The target is a nucleotidyltransferase domain-containing protein from a Deltaproteobacteria bacterium.

Target sequence: MLRVHPLSRCASRHRSRRCLLGCPGPGGPACRGEDSSVGEDSAPSRAVARWLARRLPALLRRYGVEAAYLFGSWARGEADRLSDIDLIVVARSRRPFVDRFRDFPELLRAPAGIELLIYTPDEFARLRRTNRFVRHVLREAKRVV

Starting minibinder: RRREIIRQIRELLRDIRRMAREFARRLARSRSRRDARQRTRMFRQFLRFNRQELRYLLRRLAQ

Modelled complex:
């Protein structure tokens, strides 16, 4: 929710530098100049980056989670203004997997969309042994706690 | 041989089917649209990891 900024801002600004349409006369592909738009929005993640660095570890420690791993575009340094936060949380729970979000209400208030994978310690240990995608994700992940 | 890969695929599909049933039951009992959305996001993330593992296993089986 907090990451919602409409395209109206991008749409109101003309990009003519590296016209994607080729040249103005003959026509061609679109020349929106997406490289200049990226420069203006490259910092919209500053509030998110600060939340990830400061607030998130504190929240996770308060929740008493055993471990947490940031992965995806934020972990790779490839995040943009619309990037979701991808987070694995390892914590004890008696809830079914699809209900575990209920134990982490402040995570749902993150300043960007947040995608949670909440595993128990036993589940996570098993996945690390048996799921190659999980192992791949952990190679790029940044441990938060 | 291929027998181990097939066993792993069957176990993975069983896990996916079980989670899908649990999701359906929990989704049907959602009391708000927000609750239903959060459950759906959780299920989607479960599928994300399991679909990638399934694709890996299927490639191994085709070799």
């Amino acid at each position: 929710m907090l990451r919602v900024h409409p395209l109206s801002r991008c749409a109101s600004r003309h990009r003519s530098r590296r016209c994607l349409l080729g040249c103005p006369g003959p026509g061609g592909p679109a020349c929106r100049g997406e490289d200049s738009s990226v420069g203006e929005d490259s910092a919209p993640s500053r509030a998110v980056a600060r939340w990830l660095a400061r607030r998130l570890p504190a929240l996770l420690r308060r929740y008493g989670v055993e471990a947490a791993y940031l992965f995806g575009s934020w972990a790779r340094g490839e995040a943009d203004r619309l990037s979701d936060i991808d987070l694995i949380v390892v914590a004890r729970s008696r809830r079914p997997f699809v209900d575990r979000f209920r134990d982490f209400p402040e995570l749902l208030r993150a300043p960007a969309g947040i995608e949670l994978l909440i595993y128990t310690p036993d589940e996570f240990a098993r996945l690390r042994r048996t799921n190659r995608f999980v192992r791949h994700v952990l190679r790029e992940a940044k441990r938060v706690v | 041989r291929r027998r181990e890969i097939i066993r792993q695929i069957r176990e993975l599909l069983r896990d996916i089917r079980r989670m899908a049933r649990e999701f359906a039951r929990r989704l049907a009992r959602s009391r708000s649209r927000r609750d239903a959305r959060q459950r759906t996001r959780m299920f989607r993330q479960f599928l994300r990891f399991n679909r990638q593992e399934l694709r890996y296993l299927l490639r191994r089986l085709a070799q």

Every structure and outcome here is a computed prediction, not a laboratory measurement.

The starting binder is our reference until a mutant beats it. Its Arg26 touches target Pro96 and Val98 and pairs with Asp99; its Tyr56 hydrogen-bonds to target Arg132, which its Leu57 grazes. Would p.Arg26Phe, p.Tyr56Arg and p.Leu57Phe improve the binder?

No, a large setback is predicted. The mutant cannot be placed reliably, so contacts offer no explanation.

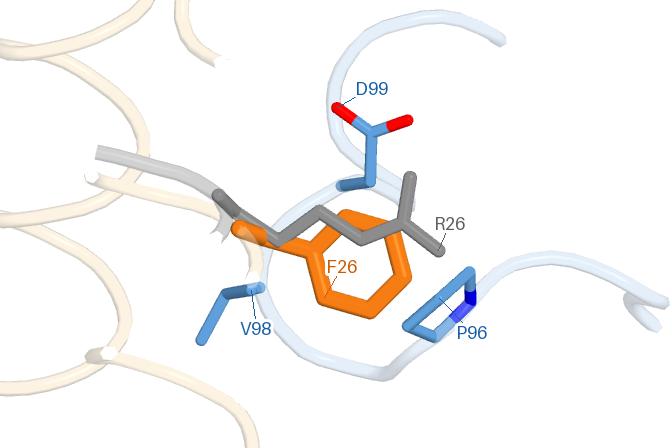
Binder p.Arg26Phe (old side chain gray, new orange) with target Pro96, Val98 and Asp99 (blue). Throughout, dashed lines are the polar contacts of just the one model drawn; some don't hold up in repeat predictions, and the text doesn't count them.

Binder Gln8 grazes target Arg132, binder Glu11 has no steady partner, and binder Gln38 rests on target Phe101 and Leu108. Do p.Gln8Asp, p.Glu11Asn and p.Gln38Met destabilize the association?

No, predicted stability is about the same, and the reference stays. Binder Asp8 and Asn11 form no lasting contacts, while Met38 keeps glutamine's partners, which may explain the tie.

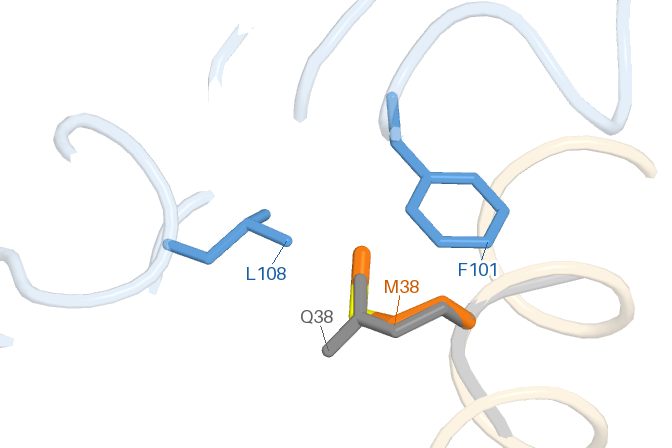
Binder p.Gln38Met with target Phe101 and Leu108.

Binder Met19 touches target Phe97, binder Arg26 pairs with target Asp99, and binder Glu53 with target Arg132. Which way do p.Met19Gln, p.Arg26Ser and p.Glu53Asp shift affinity?

Predicted affinity drops steeply. Binder Gln19 only brushes its partner, and Ser26 and Asp53 make hydrogen bonds but no salt bridges. Reduced reach and packing plausibly both contribute.

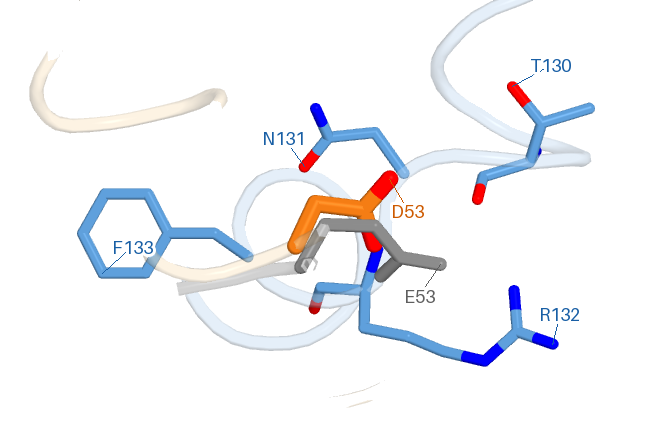
Binder p.Glu53Asp with target Asn131 and Arg132.

Binder Met42 nestles among target Phe97, Val98, Phe101, Leu116 and Ile118. Binder Gln52 touches target Phe133, and binder Arg60 lies near target Arg132. Would p.Met42Trp, p.Gln52Ile and p.Arg60His improve on the reference?

No, the prediction is a severe setback, with no dependable placement. Tryptophan may overfill methionine's hydrophobic niche, though it is not tested alone.

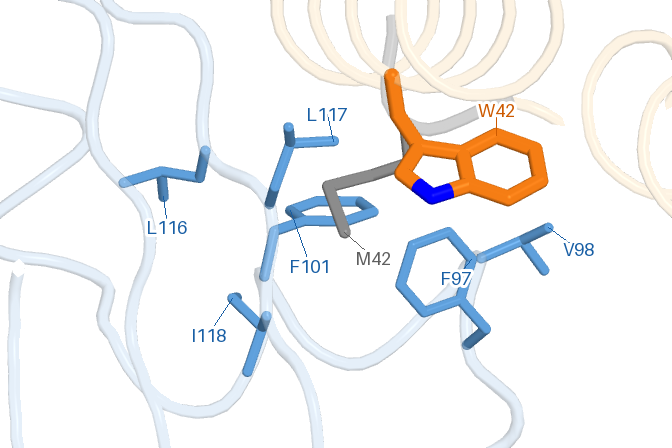
Binder p.Met42Trp with target Phe97, Val98 and Phe101.

Binder Gln45 contacts target Glu115 and Leu117, while binder Gln52 and Glu53 engage target Phe133 and Arg132, respectively. Do p.Gln45Tyr, p.Gln52Tyr and p.Glu53Asp loosen the association?

Yes, the modelled complex is much less stable. The tyrosines add contacts, including target Leu116 and His136, but binder residues 41, 48 and 53 lose their original salt bridges. The extra packing apparently cannot compensate.

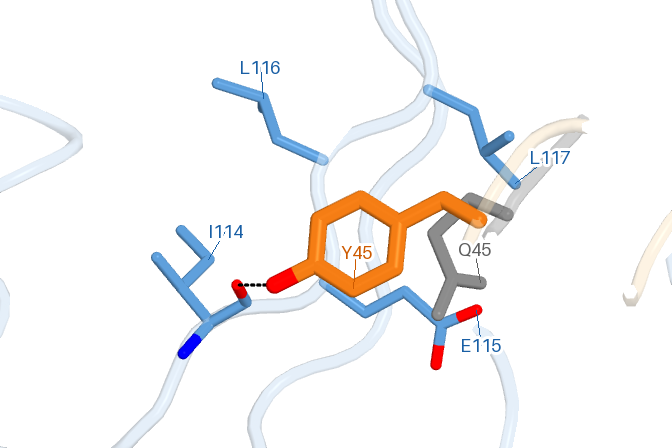
Binder p.Gln45Tyr with target Ile114 through Leu117.

Binder Arg26 and Met42 share target Val98, and binder Tyr56 hydrogen-bonds to target Arg132. Where do p.Arg26Asn, p.Met42Ala and p.Tyr56Trp take affinity?

Far downward, in the prediction. Binder Ala42 no longer reaches target Phe101, Leu116 or Ile118, probably leaving a hollow. Binder Asn26 also lacks arginine's salt bridge, and Trp56 lacks tyrosine's hydrogen bond.

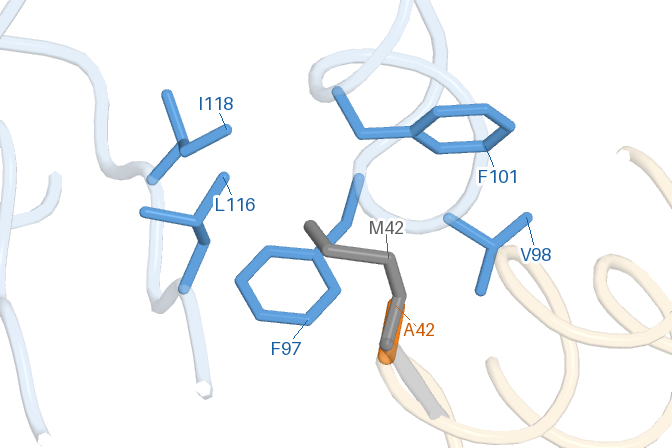
Binder p.Met42Ala with target Phe97, Val98 and Phe101.

Binder Gln8 and Glu11 contribute little contact, whereas Gln45 hydrogen-bonds to target Glu115 and touches Leu117. Would p.Gln8Asp, p.Glu11Asn and p.Gln45Thr make a better binder?

Yes, an improvement is predicted, and all three enter the reference. Binder Thr45 keeps those strand contacts with a smaller, less flexible side chain. It is the likeliest contributor, since the other two mutations appeared in the earlier tie.

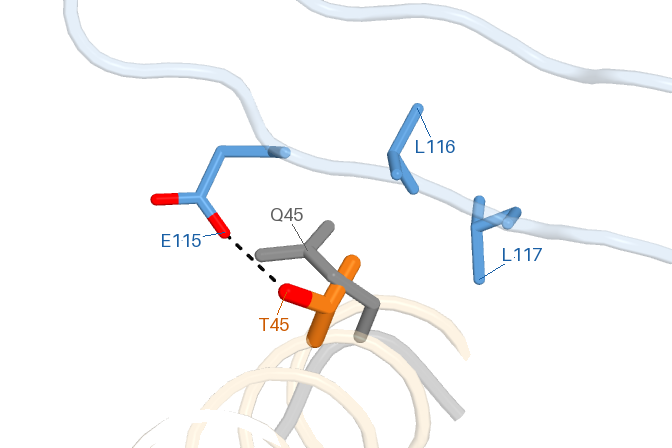
Binder p.Gln45Thr with target Glu115, Leu116 and Leu117.

Binder Asp15 grazes target Arg126, binder Arg39 pairs with target Asp99, and binder Phe49 lies against target Phe71, Leu117 and Phe133. Do p.Asp15Asn, p.Arg39Asn and p.Phe49Tyr destabilize the complex?

Yes, predicted stability falls sharply, and no trustworthy arrangement emerges. Removing a charge pair or putting a hydroxyl among hydrophobic groups could each be costly.

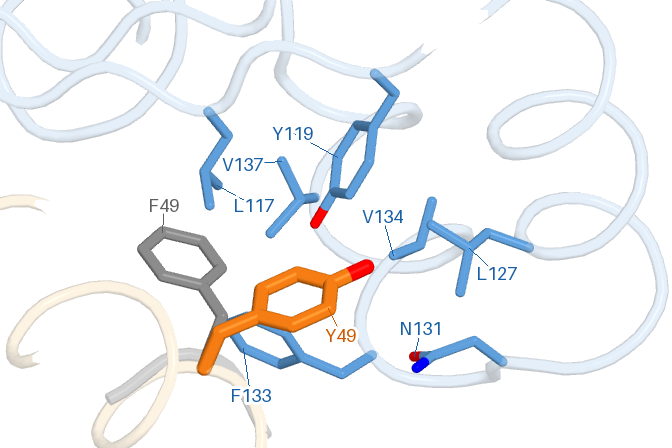
Binder p.Phe49Tyr overlaid on the earlier pose, with target Leu117, Tyr119 and Phe133.

Binder Asp15 brushes target Arg126, binder Gln38 meets target Phe101 and Leu108, and binder Tyr56 leans on target Arg132. How does affinity respond to p.Asp15Gln, p.Gln38Phe and p.Tyr56Gln?

It is expected to drop. Binder Phe38 keeps the same partners, and neither new glutamine finds a steady one. These contacts do not single out a cause.

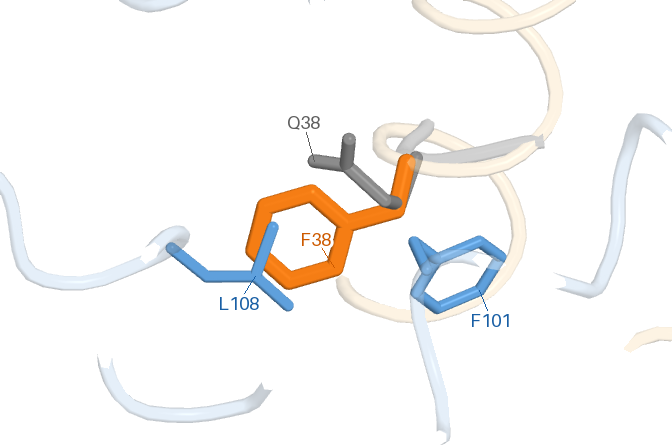
Binder p.Gln38Phe with target Phe101 and Leu108.

Binder Met19 and Gln38 touch target Phe97 and Phe101, respectively, and binder Glu53 hydrogen-bonds to the target backbone at Arg132 and Phe133. Would p.Met19Ala, p.Gln38Lys and p.Glu53Asp improve the reference?

No, a major setback is predicted, with the binder's position uncertain. Every mutant carrying Asp53 has fared badly, suggesting that glutamate's length matters, although that mutation never comes alone.

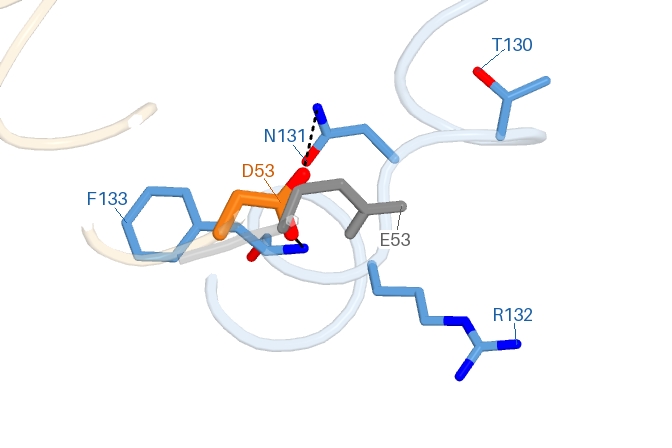
Binder p.Glu53Asp with target Thr130 through Phe133.

Binder Arg26 pairs with target Asp99, binder Gln38 touches target Phe101 and Leu108, and binder Tyr56 rests on target Arg132. Do p.Arg26Glu, p.Gln38Met and p.Tyr56Gln weaken the association?

No, predicted stability rises, and this mutant becomes the reference. Binder Glu26 still touches target Pro96 and Val98 despite the like charge of Asp99. The binder shifts, bringing its Asp8 to target Arg135 and its Asn11 to the backbone of target Thr130. These new polar contacts may explain the gain, but no single mutation can claim it.

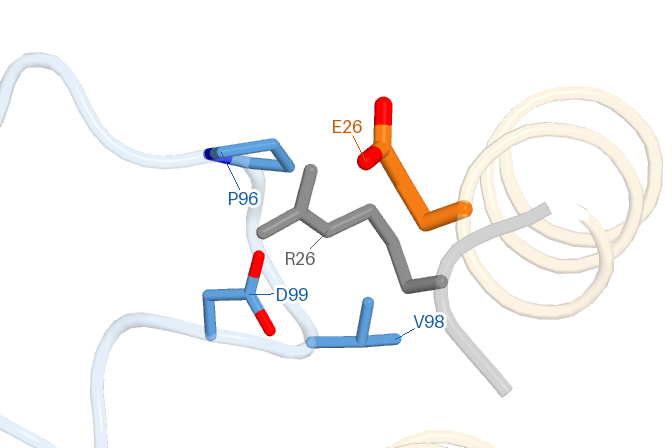
Binder p.Arg26Glu with target Pro96, Val98 and Asp99.

Binder Asp15 now pairs with target Arg126 and hydrogen-bonds to Asn131. Binder Leu12 skims target Asn131 through Phe133, and binder Phe43 skims target Val98. Which way do p.Leu12Ile, p.Asp15Asn and p.Phe43Leu move affinity?

Computed affinity plunges, with no reliable structure to inspect. Losing aspartate's charge may matter, as may disturbed packing between the binder's helices.

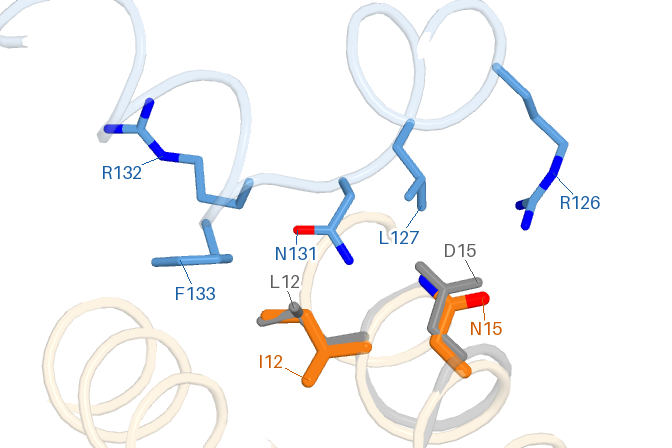
Binder p.Asp15Asn and p.Leu12Ile overlaid on the earlier pose, with target Arg126, Asn131 and Phe133.

Binder Asp8 pairs with target Arg135, while binder Glu22 and Glu26 both touch target Pro96. Would p.Asp8Asn, p.Glu22Ile and p.Glu26Asp be an upgrade?

No, they bring a large predicted setback. Binder Asn8 loses the salt bridge, Ile22 has no steady partner, and Asp26 misses target Pro96. Like serine and asparagine before it, aspartate seems too short at position 26.

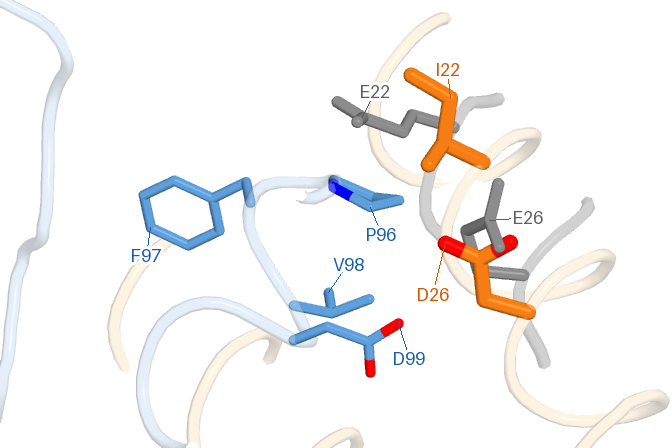
Binder p.Glu26Asp and p.Glu22Ile with target Pro96 through Asp99.

Binder Glu22 touches target Pro96 and the Phe97 backbone. Binder Arg39 pairs with target Asp99 near Arg102, and binder Arg60 faces target Arg132. Do p.Glu22Leu, p.Arg39Lys and p.Arg60Glu make the complex less stable?

No, it is predicted to be more stable, and all three join the reference. Binder Leu22 covers target Pro96 and Val98, binder Lys39 keeps the salt bridge without crowding target Arg102, and binder Glu60 pairs with target Arg132. Hydrophobic packing and better charge matching may both help.

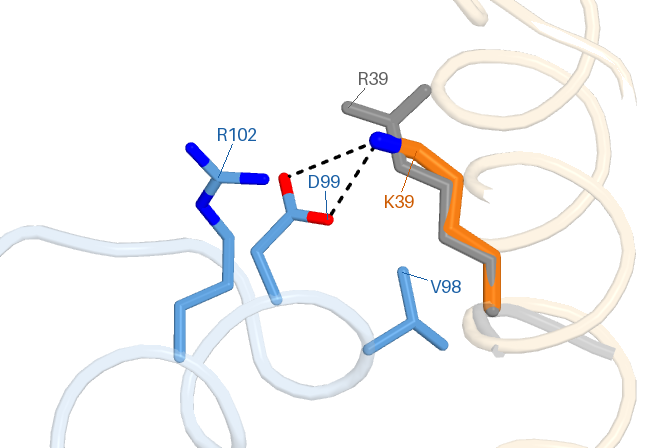
Binder p.Arg39Lys with target Val98, Asp99 and Arg102.

Binder Asp15 hydrogen-bonds to target Asn131, binder Phe49 sits among target Phe71, Leu117 and Phe133, and binder Glu53 engages target Arg132 and His136. Where do p.Asp15Gly, p.Phe49Tyr and p.Glu53Tyr send affinity?

Steeply down, as modelled. Binder Tyr49 gains a hydrogen bond to target Asp86, but binder Gly15 loses contact and Tyr53 retains only target Phe133. The lost polar interactions probably outweigh the new one.

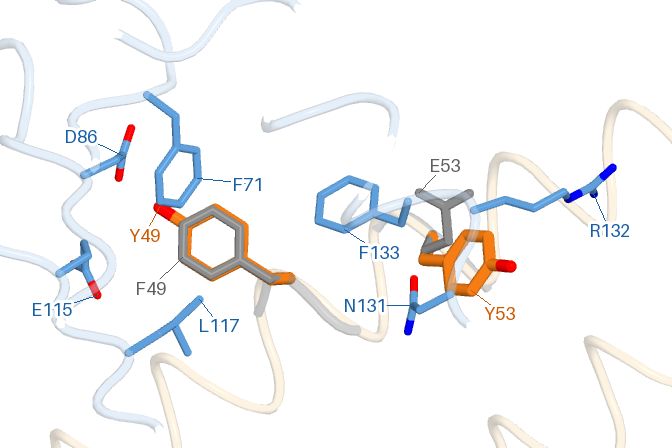
Binder p.Phe49Tyr and p.Glu53Tyr with target Asp86, Arg132 and Phe133, the old binder overlaid on the new pose.

Binder Leu22 covers target Pro96 and Val98, binder Arg41 hydrogen-bonds to the target backbone at Met1 and Ile114, and binder Thr45 to target Glu115. Would p.Leu22Glu, p.Arg41Lys and p.Thr45Ala beat the reference?

No, a setback is predicted. Binder Glu22 trades target Val98 for a backbone bond, binder Lys41 holds only target Ile114, and binder Ala45 lacks threonine's hydrogen bond. Any of these losses could contribute.

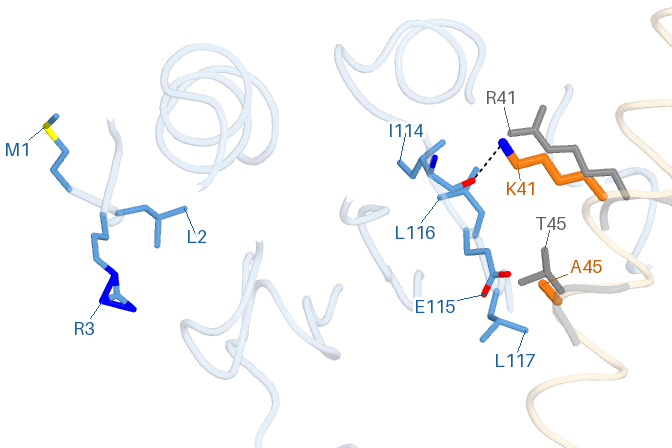
Binder p.Thr45Ala and p.Arg41Lys with target Met1, Ile114 and Glu115.

Binder Asp8 pairs with target Arg135, binder Phe23 grazes target Val98, and binder Arg29 has no lasting partner. Do p.Asp8Gln, p.Phe23Tyr and p.Arg29Lys destabilize the association?

Yes, computed stability falls greatly. Binder Tyr23 settles against target Val98 and binder Gln8 hydrogen-bonds to target Arg132, but the salt bridge disappears, along with hydrogen bonds from binder Asn11 and Asp15. The acid at position 8 may help anchor this whole stretch.

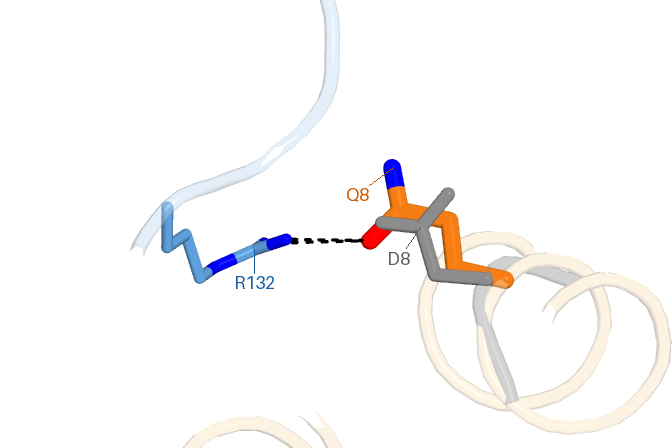
Binder p.Asp8Gln with target Arg132, the old binder overlaid on the new pose.

The best design, predicted to be far better than the start, carries p.Gln8Asp, p.Glu11Asn, p.Glu22Leu, p.Arg26Glu, p.Gln38Met, p.Arg39Lys, p.Gln45Thr, p.Tyr56Gln and p.Arg60Glu.

Its sequence: RRREIIRDIRNLLRDIRRMARLFARELARSRSRRDARMKTRMFRTFLRFNRQELRQLLRELAQ

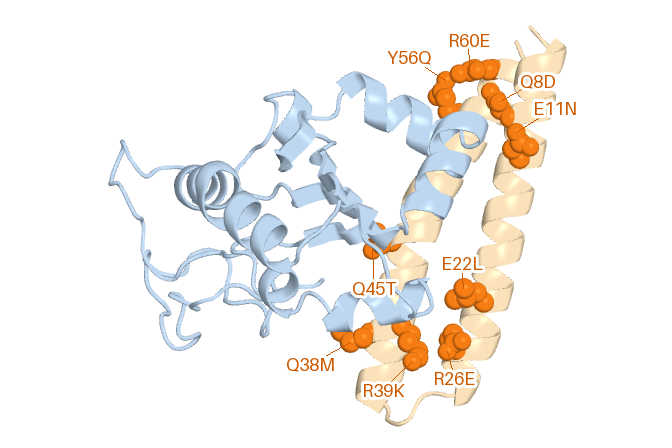
The final complex, with the target pale blue, the binder pale orange and changed side chains as orange spheres.

The predictions favor a hydrophobic center: binder Met19, Leu22, Met38, Met42 and Phe46 over the target patch around Pro96, Phe97, Val98 and Phe101, with binder Phe49 against target Phe71, Leu117 and Phe133. Binder position 26 appears to need enough length to reach target Pro96 more than it needs a particular charge.

Around that center, they favor acids at binder positions 8, 53 and 60 facing target Arg132 and Arg135, with binder Asn11 and Asp15 hydrogen-bonding nearby. They also favor binder Lys39 at target Asp99, binder Arg41 on the target backbone, and compact, polar binder Thr45 at target Glu115.

Because mutations come in groups, the warnings are tentative. In the binder, the predictions discourage alanine or tryptophan at 42, tyrosine at 49, short side chains at 26, neutral residues at 8 or 15, and replacing Met19 or Glu53.